Q: A glutamate on one helix of the target, a type II toxin-antitoxin mRNA interferase of the RelE/StbE family, sits against the CDR1 loop of a nanobody.

The target sequence is: MNYKAQFSEEFLKIAKKLKEKDPELLKRLQSKVEEIIKQPEHYKPLRGQMKGLRRAHVGKFVIIFKVEEDTVKFVTFKHHNHAYK

The starting nanobody is: DVQLVESGGGLVQAGGSLRLSCAASGFAFRIYNMYWGRQAPGKGREWVSGISGKDGSTAYASSVKGRFTISRDNAKNTLYLQMNNLKPEDTALYYCAKGPFYGFLDEGVDNAEYWGQGTQVTVSS

The predicted pose of the binder on its target:
């Protein structure tokens, strides 16, 4: 299935900052984004306050996203210590 | 591997039209900004037009606005440039470029990650 991708303003700002500050992490983020849109439901839904969201790891960081119909909505990209509050 | 292959260039009289195509492969085409640039002999690269992966919005250099139309077909992984009312100063090697999924469309020359080899457009007076 060809999922559409939507990126939050926060996600885009983070990616733009990474271009300047850590281009290797940005490259890994882009690769993971492409992997996610191929099979977004491979990633289990989270529980509790983050119900309906899913996560994917990029080293010590996580991509937080959700899947609605044919669309993957990328919410944020944070260090795993901060991703859940 | 990322590949961008341009086609559709040629020799055309001033006032004429050409449609350029760029076949893309090796990446998730639909999510990335895509650009057209050009390089005239003895000059640096010039951004011509960009189209968003996010929402399909477009931007154009002032020198081509109203005459050129950028479009994309995500199902065919193909980028297009319709060029109308061509002028001798449009003579250049035209290349497509892959941008990031973020950023502005008018930053394409500086933000491009990959470029094609280009297709020559020559406009005779």
């Amino acid at each position: 299935m060809n999922y559409k991708a939507q990126f939050s303003e926060e996600f885009l700002k983070i990616a733009k900052k990474l271009k300047e500050k850590d281009p290797e992490l940005l490259k890994r983020l882009q690769s993971k984004v492409e992997e996610i849109i191929k099979q977004p439901e491979h990633y289990k839904p989270l529980r509790g306050q983050m119900k309906g969201l899913r996560r994917a790891h990029v080293g010590k960081f996580v991509i937080i996203f959700k899947v609605e119909e044919d669309t993957v909505k990328f919410v944020t990209f944070k260090h795993h210590n901060h991703a859940y509050k | 591997d990322v590949q961008l292959v341009e086609s559709g260039g040629g020799l055309v009289q001033a006032g004429g039209s050409l449609r350029l195509s760029c076949a893309a492969s090796g990446f998730a085409f639909r999510i990335y900004n895509m650009y057209w640039g050009r390089q005239a002999p003895g000059k640096g690269r010039e951004w011509v037009s960009g189209i968003s992966g996010k929402d399909g919005s477009t931007a154009y250099a002032s020198s081509v606005k109203g005459r050129f139309t950028i479009s994309r077909d995500n199902a065919k992984n193909t980028l297009y440039l319709q060029m109308n009312n061509l002028k001798p100063e449009d003579t250049a090697l035209y290349y497509c470029a892959k941008g990031p999924f973020y950023g502005f469309l008018d930053e394409g020359v500086d933000n491009a990650e990959y470029w094609g080899q280009g297709t020559q457009v020559t406009v005779s007076s």

How do they meet?

A: That glutamate is Glu34. It hydrogen bonds to the binder's Tyr32 and to the backbone of its Ala28, while binder Ile31 rests on target Ile37. In CDR3, Phe101 nestles among target Phe7, Phe11, Leu12, Ala15 and Gln30. Binder Tyr102 lies along target Ala15, Lys16, Lys19 and Leu26, and binder Asn111 hydrogen bonds to that Lys19. Numbering is sequential, with no antibody scheme. Every structure and binding outcome here is computed rather than measured.

Q: Is changing binder Tyr102 to Met predicted to strengthen or weaken binding?

A: It is predicted to weaken it. The tyrosine covers the target from Ala15 to Leu26, but the methionine candidate cannot be placed reliably, so its contacts are unknown. A thin, flexible chain may be a poor substitute for a broad ring.

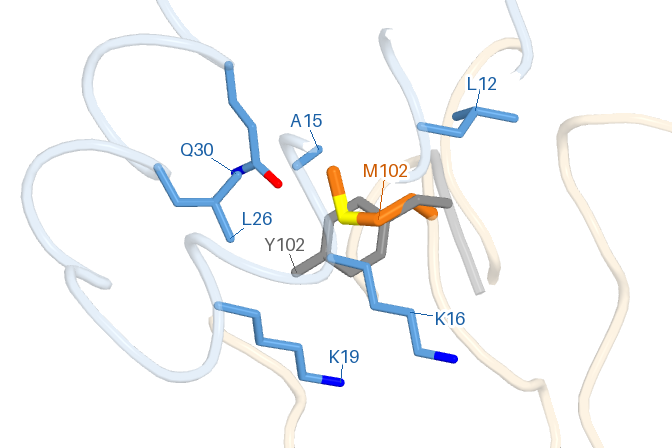
Tyr102 to Met, with the old side chain gray, the new one orange and target residues, including Ala15, Lys16, Lys19 and Leu26, blue. Throughout, dashed lines are the polar contacts of just the one model drawn; the discussion ignores those that don't recur across predictions.

Q: If a binder with Tyr102 to Ile were built, would it beat the start?

A: Probably not; it is predicted to fall short. Again no dependable pose emerges. With both nonaromatic replacements behind, hydrophobicity alone seems insufficient here, and Tyr102 stays.

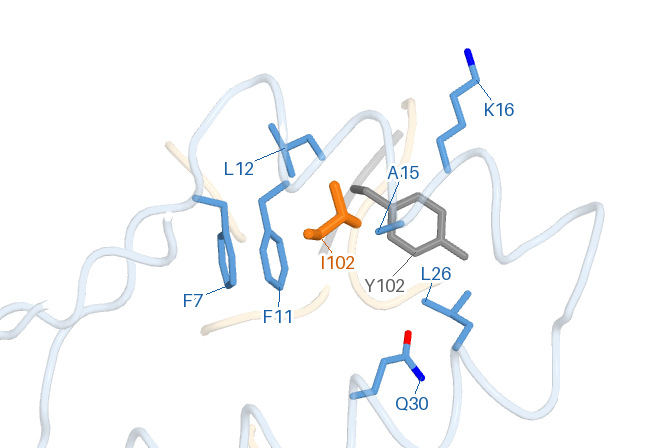
Tyr102 to Ile, with target residues including Phe7, Leu12, Ala15 and Leu26.

Q: If Ala28 to Val in CDR1 were the only difference, would binding remain the same?

A: No, predicted binding increases greatly, and this becomes the best design so far. Like alanine, valine leans on target Glu34 and hydrogen bonds to it through the backbone. The unchanged contacts don't explain the gain, though the extra methyl groups may fill space or steady the loop.

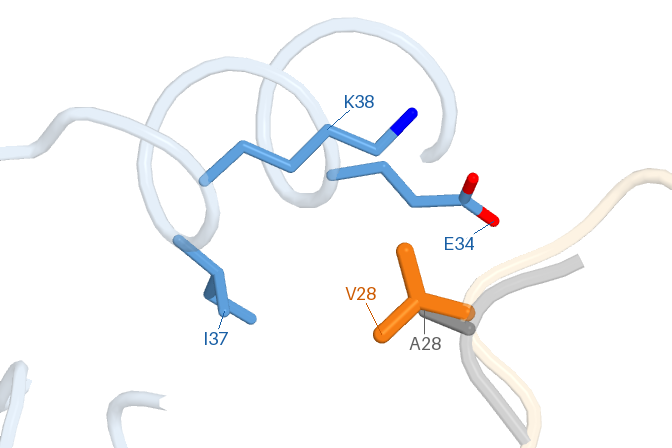
Ala28 to Val beside target Glu34, Ile37 and Lys38.

Q: With Val28 carried forward, how does predicted affinity respond to binder Tyr32 to Leu?

A: It falls. Leucine has no hydroxyl to bond with target Glu34, and only grazes that residue and Gln30. Binder Val28 picks up target Ile37 and Lys38, while binder Tyr102 leaves target Lys16. The lost hold on Glu34 is a plausible cause.

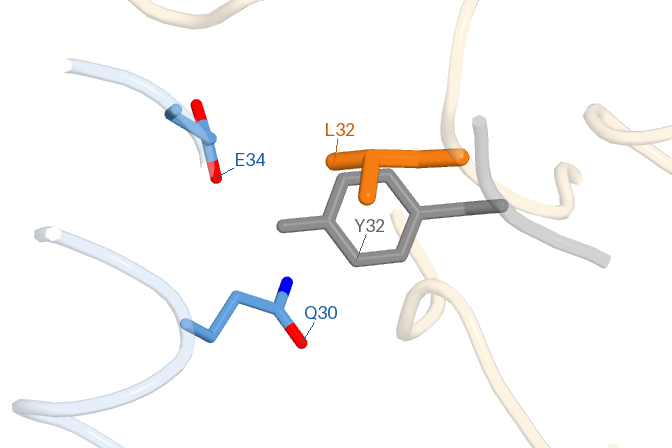
Tyr32 to Leu near target Gln30 and Glu34.

Q: How would Phe27 to Tyr in CDR1 change engagement with the target?

A: It leaves modelled engagement about the same. Either ring merely brushes target Glu34, so the added hydroxyl appears to have little to do. Phe27 stays.

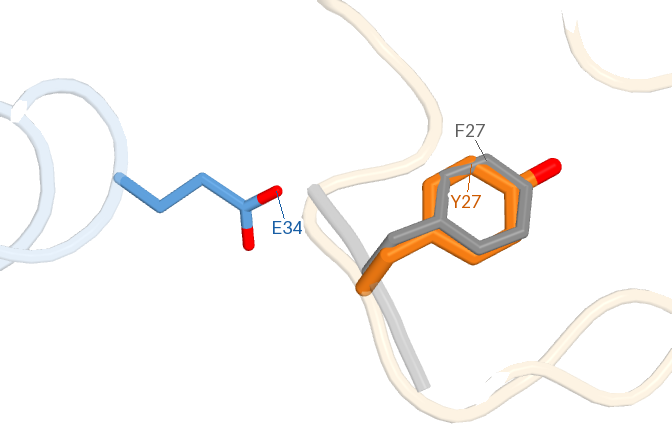
Phe27 to Tyr near target Glu34.

Q: Is binder Val28 to Thr predicted to strengthen or weaken binding?

A: It is predicted to weaken it sharply. Threonine keeps valine's packing and backbone bond with target Glu34, and even adds a hydrogen bond to it. The side chains are similar in shape, which suggests that nonpolar character matters: the new bond may not repay the cost of taking a hydroxyl out of water.

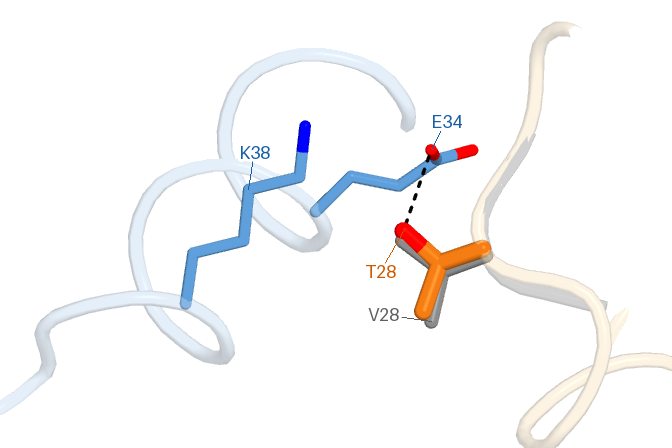
Val28 to Thr beside target Glu34 and Lys38.

Q: Would a candidate with Leu105 to Thr and Ala112 to Phe, both in CDR3, beat the best design so far?

A: Most likely, yes. It is predicted to bind better, and both mutations carry forward. Neither position has a lasting contact with the target before or after, so the effect may come through the loop's shape. The credit cannot be assigned to either mutation alone.

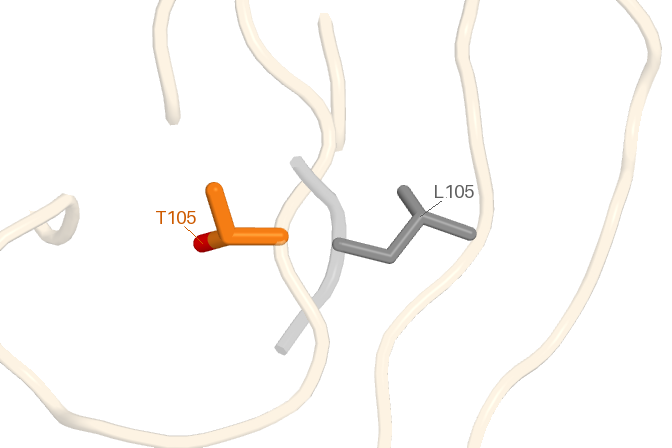
Leu105 to Thr, with no target residue close enough to be drawn.

Q: If binder Phe27 to Asp and Asn111 to Asp were the only differences from that design, would binding remain the same?

A: No, it is expected to decrease greatly. The old residues hardly reach the target, whereas Asp27 forms a salt bridge with target Lys38 and Asp111 with target Lys19. Binder Tyr32 and Tyr102 also gain packing. However, the backbone bonds from binder Val28 to target Glu34 and from binder Asp110 to target Lys19 disappear. Exposed salt bridges may be poor compensation, though neither mutation can be blamed separately.

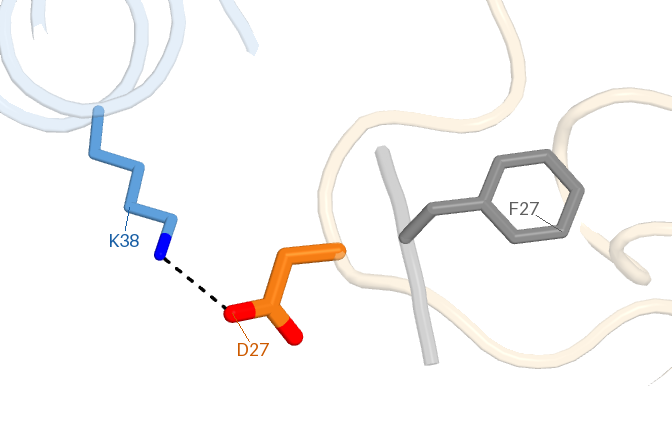
Phe27 to Asp near target Lys38, with the old binder laid onto the new pose.

Q: What happens to predicted affinity with binder Phe27 to Lys and Phe101 to Asp?

A: It falls steeply, and no trustworthy pose remains. Phe27 is marginal to the interface, while Phe101 sits against target Phe7, Phe11, Leu12, Ala15 and Gln30. Putting a charge in that largely oily pocket is chemically unfavorable, but this pair doesn't isolate its effect.

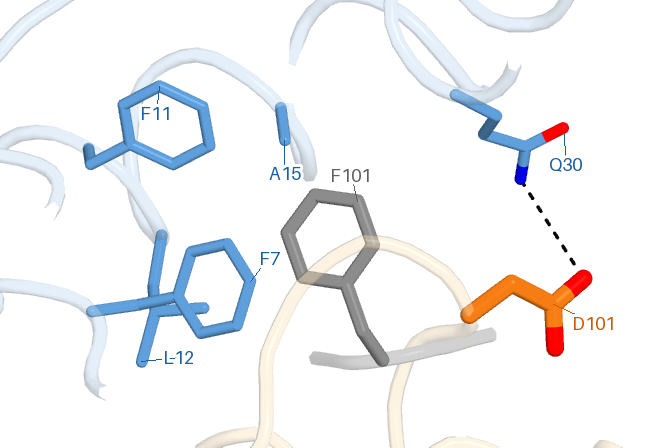
Phe101 to Asp among target Phe7, Phe11, Leu12, Ala15 and Gln30.

Q: How would binder Tyr32 to Asn change engagement?

A: It greatly weakens predicted engagement. Asparagine still hydrogen bonds to target Glu34 but lacks the ring's packing. Elsewhere the binder gains contacts with target Gln30, Val33 and Lys38, while its Tyr102 loses target Leu12 and its Asp110 loses the backbone bond to target Lys19. In this design, the bond to Glu34 alone seems not to replace tyrosine.

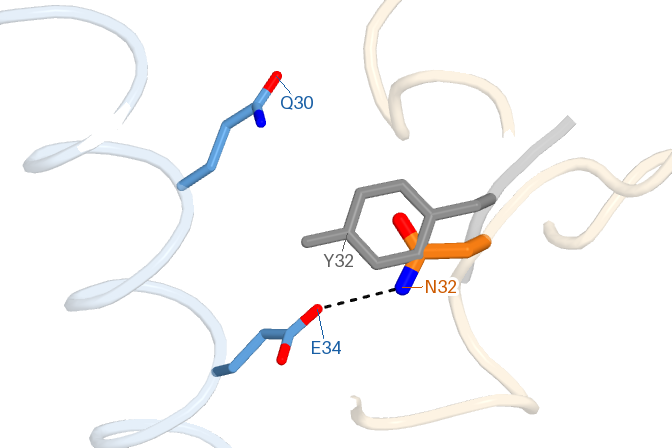
Tyr32 to Asn near target Gln30 and Glu34.

Q: Is Asp106 to Leu in CDR3 predicted to strengthen or weaken binding?

A: It is predicted to strengthen it, giving a new best design so far. Neither residue stays in contact with the target, yet the interface shifts. Binder Tyr102 leaves target Leu12, Ala15 and Lys16 and hydrogen bonds to the backbone of Ala5, on a target strand. Target Gln30 gains packing from binder Tyr32 and a backbone bond from binder Phe101. Leucine may act indirectly, by favoring another arrangement of CDR3.

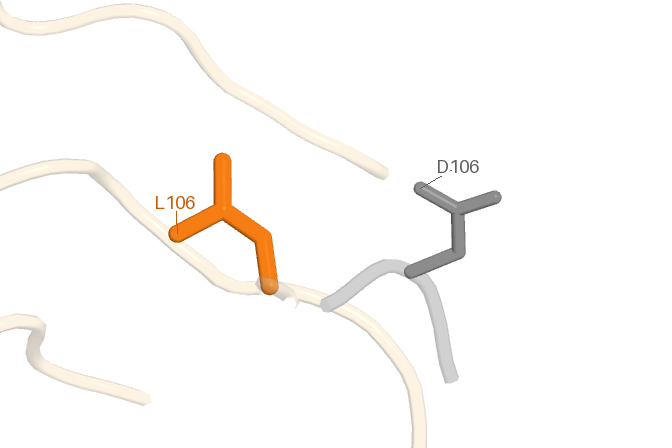
Asp106 to Leu, with the old binder laid onto the new pose and no target residue close enough to be drawn.

Q: Would adding binder Lys98 to Ser improve on that design?

A: Probably not; it is predicted to fall far short. Lysine only skims target Gln30, and serine has no stable contact. Binder Tyr102, though, loses its packing against target Ala5 and its bond to the backbone of target Phe7. Lys98 may support CDR3 from the loop's base.

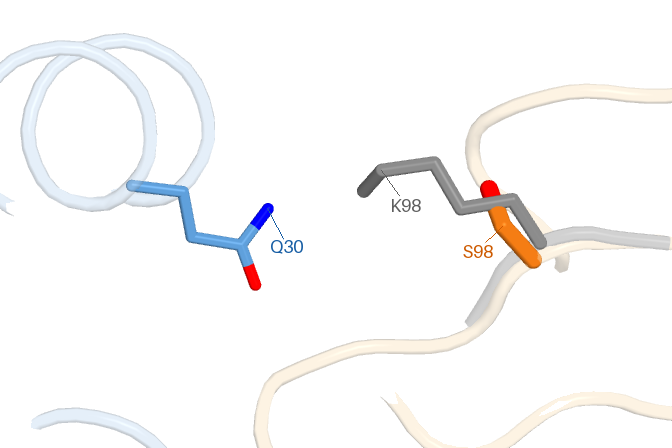
Lys98 to Ser near target Gln30.

Q: With Arg30 to His in CDR1 as the only difference, would binding remain the same?

A: Yes, it is predicted to stay about level. Histidine keeps the hydrogen bond to the backbone of target Tyr3 but gives up arginine's contact with target Asn2. Binder Ile31 reaches target Phe7, and binder Phe101 trades target Leu12 for Leu29 and Val33. These changes may balance out, and Arg30 is kept.

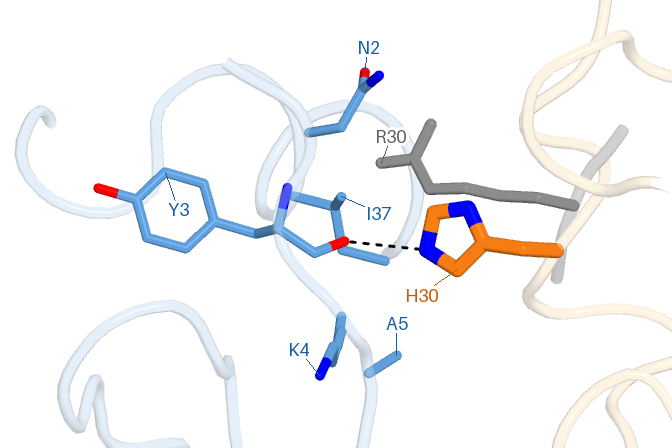
Arg30 to His, with target Asn2, Tyr3, Lys4, Ala5 and Ile37.

Q: Describe the change in predicted affinity from binder Ile31 to Asp together with Tyr32 to Leu.

A: It drops a long way, and the candidate has no reliable placement. The original residues cover target Ile37, Gln30 and Glu34. Aspartate would bring negative charge beside a hydrophobic residue and a glutamate, while leucine cannot supply tyrosine's hydrogen bond. Leucine alone falls short in an earlier design, but each mutation's share here is unknown.

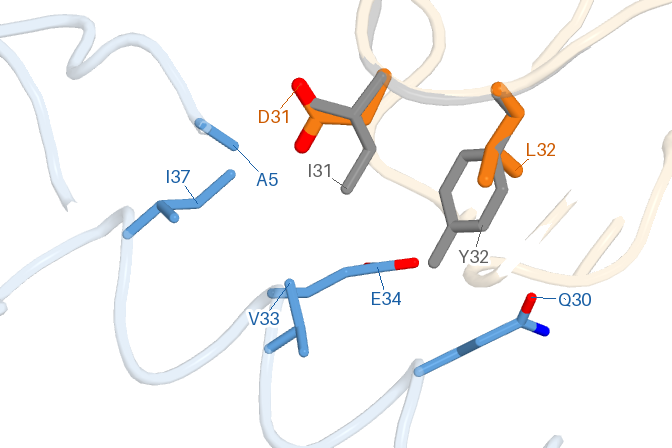
Ile31 to Asp and Tyr32 to Leu laid onto the earlier design's pose, with target residues including Gln30, Glu34 and Ile37.

Q: How would binder Asn111 to Val change engagement?

A: It weakens modelled engagement. In this design the asparagine scarcely meets target Lys19, and valine holds no contact. Binder Glu113 gains a salt bridge with target Lys27, but binder Tyr102 loses some of its hold on target Ala5 and Phe7, and binder Asp110 loses its backbone bond to Lys19. A branched side chain may disturb the loop here.

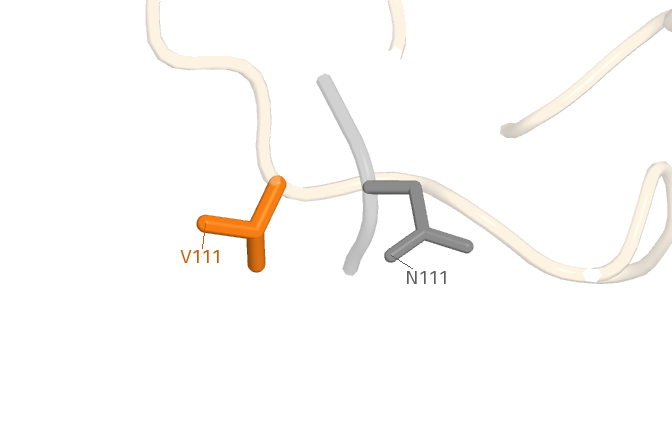
Asn111 to Val, with the old binder laid onto the new pose and no target residue close enough to be drawn.

Q: Is binder Tyr102 to Trp predicted to strengthen or weaken binding?

A: Neither; predicted binding stays about the same. Tyrosine lies against target Ala5 and Phe7 and bonds to both backbones. Tryptophan keeps the Ala5 bond and rests on target Gln6 and Phe7, while binder Phe101 adds target Leu29. Another aromatic hydrogen bond donor seems adequate, but Tyr102 stays.

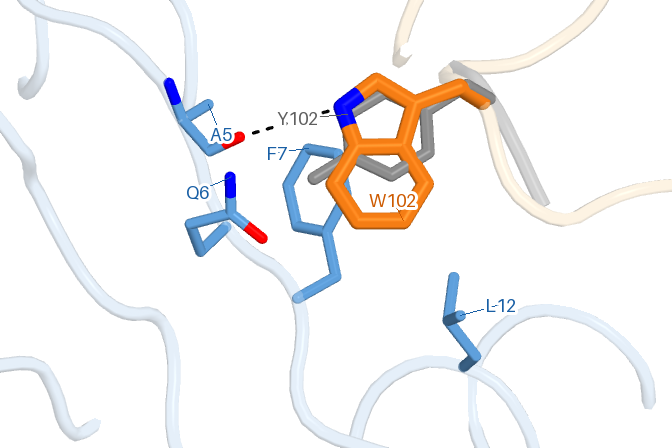
Tyr102 to Trp beside target Ala5, Gln6, Phe7 and Leu12.

Q: If a binder with Gly103 to Gln were built, would it beat the best design so far?

A: Probably not; its predicted binding is much weaker. Glycine's backbone hydrogen bonds to target Lys16, which glutamine only brushes. Binder Phe101 shifts from target Leu12 toward Leu26 and Leu29 and loses its bond to Gln30. Binder Tyr102 loses its bond to target Ala5, although binder Ile31 now touches that residue. Glycine may permit a turn that positions its neighbors.

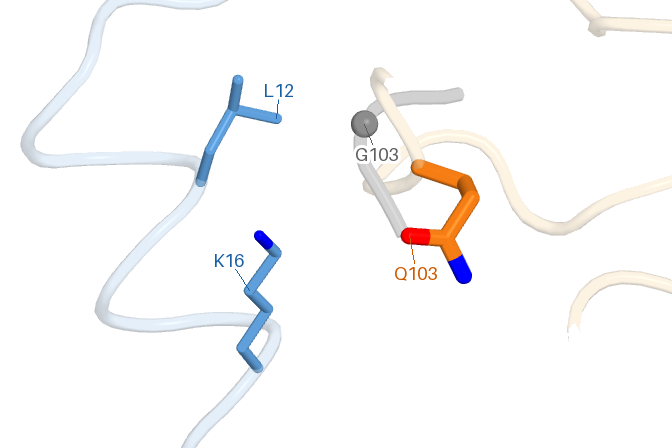
Gly103 to Gln near target Leu12 and Lys16.

Q: If binder Tyr32 to Asn were the only difference from the best design so far, which now has Leu106, would binding remain the same?

A: Yes, it is expected to remain about the same, so Tyr32 stays. Asparagine gives up the hydrogen bond to target Glu34 and nearly all contact with it and Gln30, while binder Phe104 gains target Leu26. The same mutation is very costly with Asp106, so the rearranged CDR3 may make the binder less dependent on Tyr32.

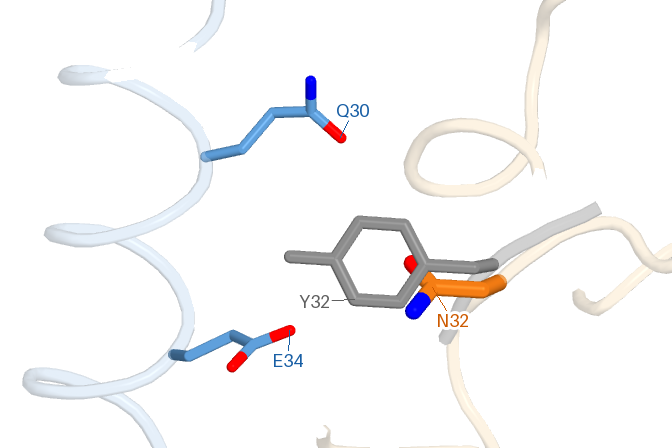
Tyr32 to Asn beside target Gln30 and Glu34.

Q: Which design ranks highest overall?

A: The binder combining Ala28 to Val, Leu105 to Thr, Asp106 to Leu and Ala112 to Phe. It is predicted to bind far better than the start, with a confidently modelled interface.

Its sequence is: DVQLVESGGGLVQAGGSLRLSCAASGFVFRIYNMYWGRQAPGKGREWVSGISGKDGSTAYASSVKGRFTISRDNAKNTLYLQMNNLKPEDTALYYCAKGPFYGFTLEGVDNFEYWGQGTQVTVSS

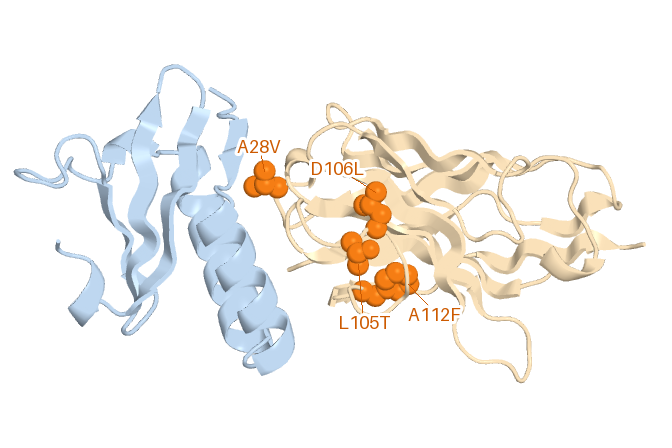
The whole final complex, with the target pale blue, the binder pale orange and side chains that differ from the start as orange spheres.

Q: What does this target want from a binder?

A: In CDR1, the predictions favor nonpolar Val28 against target Glu34, with its backbone bond intact, and hydrophobic Ile31 against target Ile37. Binder position 30 accepts Arg or His to reach the backbone of target Tyr3. Tyrosine is the safest choice at binder position 32, though its importance depends on the rest of the design.

In CDR3, they favor Phe101 in the pocket around target Phe7 and Phe11, an aromatic donor at 102 along the target's strand, and glycine at 103. Binder Phe104 covers target Ala15, Lys16 and Lys19. The case for Ile31 and Phe101 rests on contacts and paired mutations, and that for Phe104 on contacts alone. Binder residues with little or no contact matter too: Lys98, Leu106, Asn111, and Thr105 together with Phe112.

The predictions argue against Thr at binder position 28, Met or Ile at 102, and candidates that put aspartate into the hydrophobic contacts. They also disfavor gaining surface salt bridges at the expense of backbone hydrogen bonds.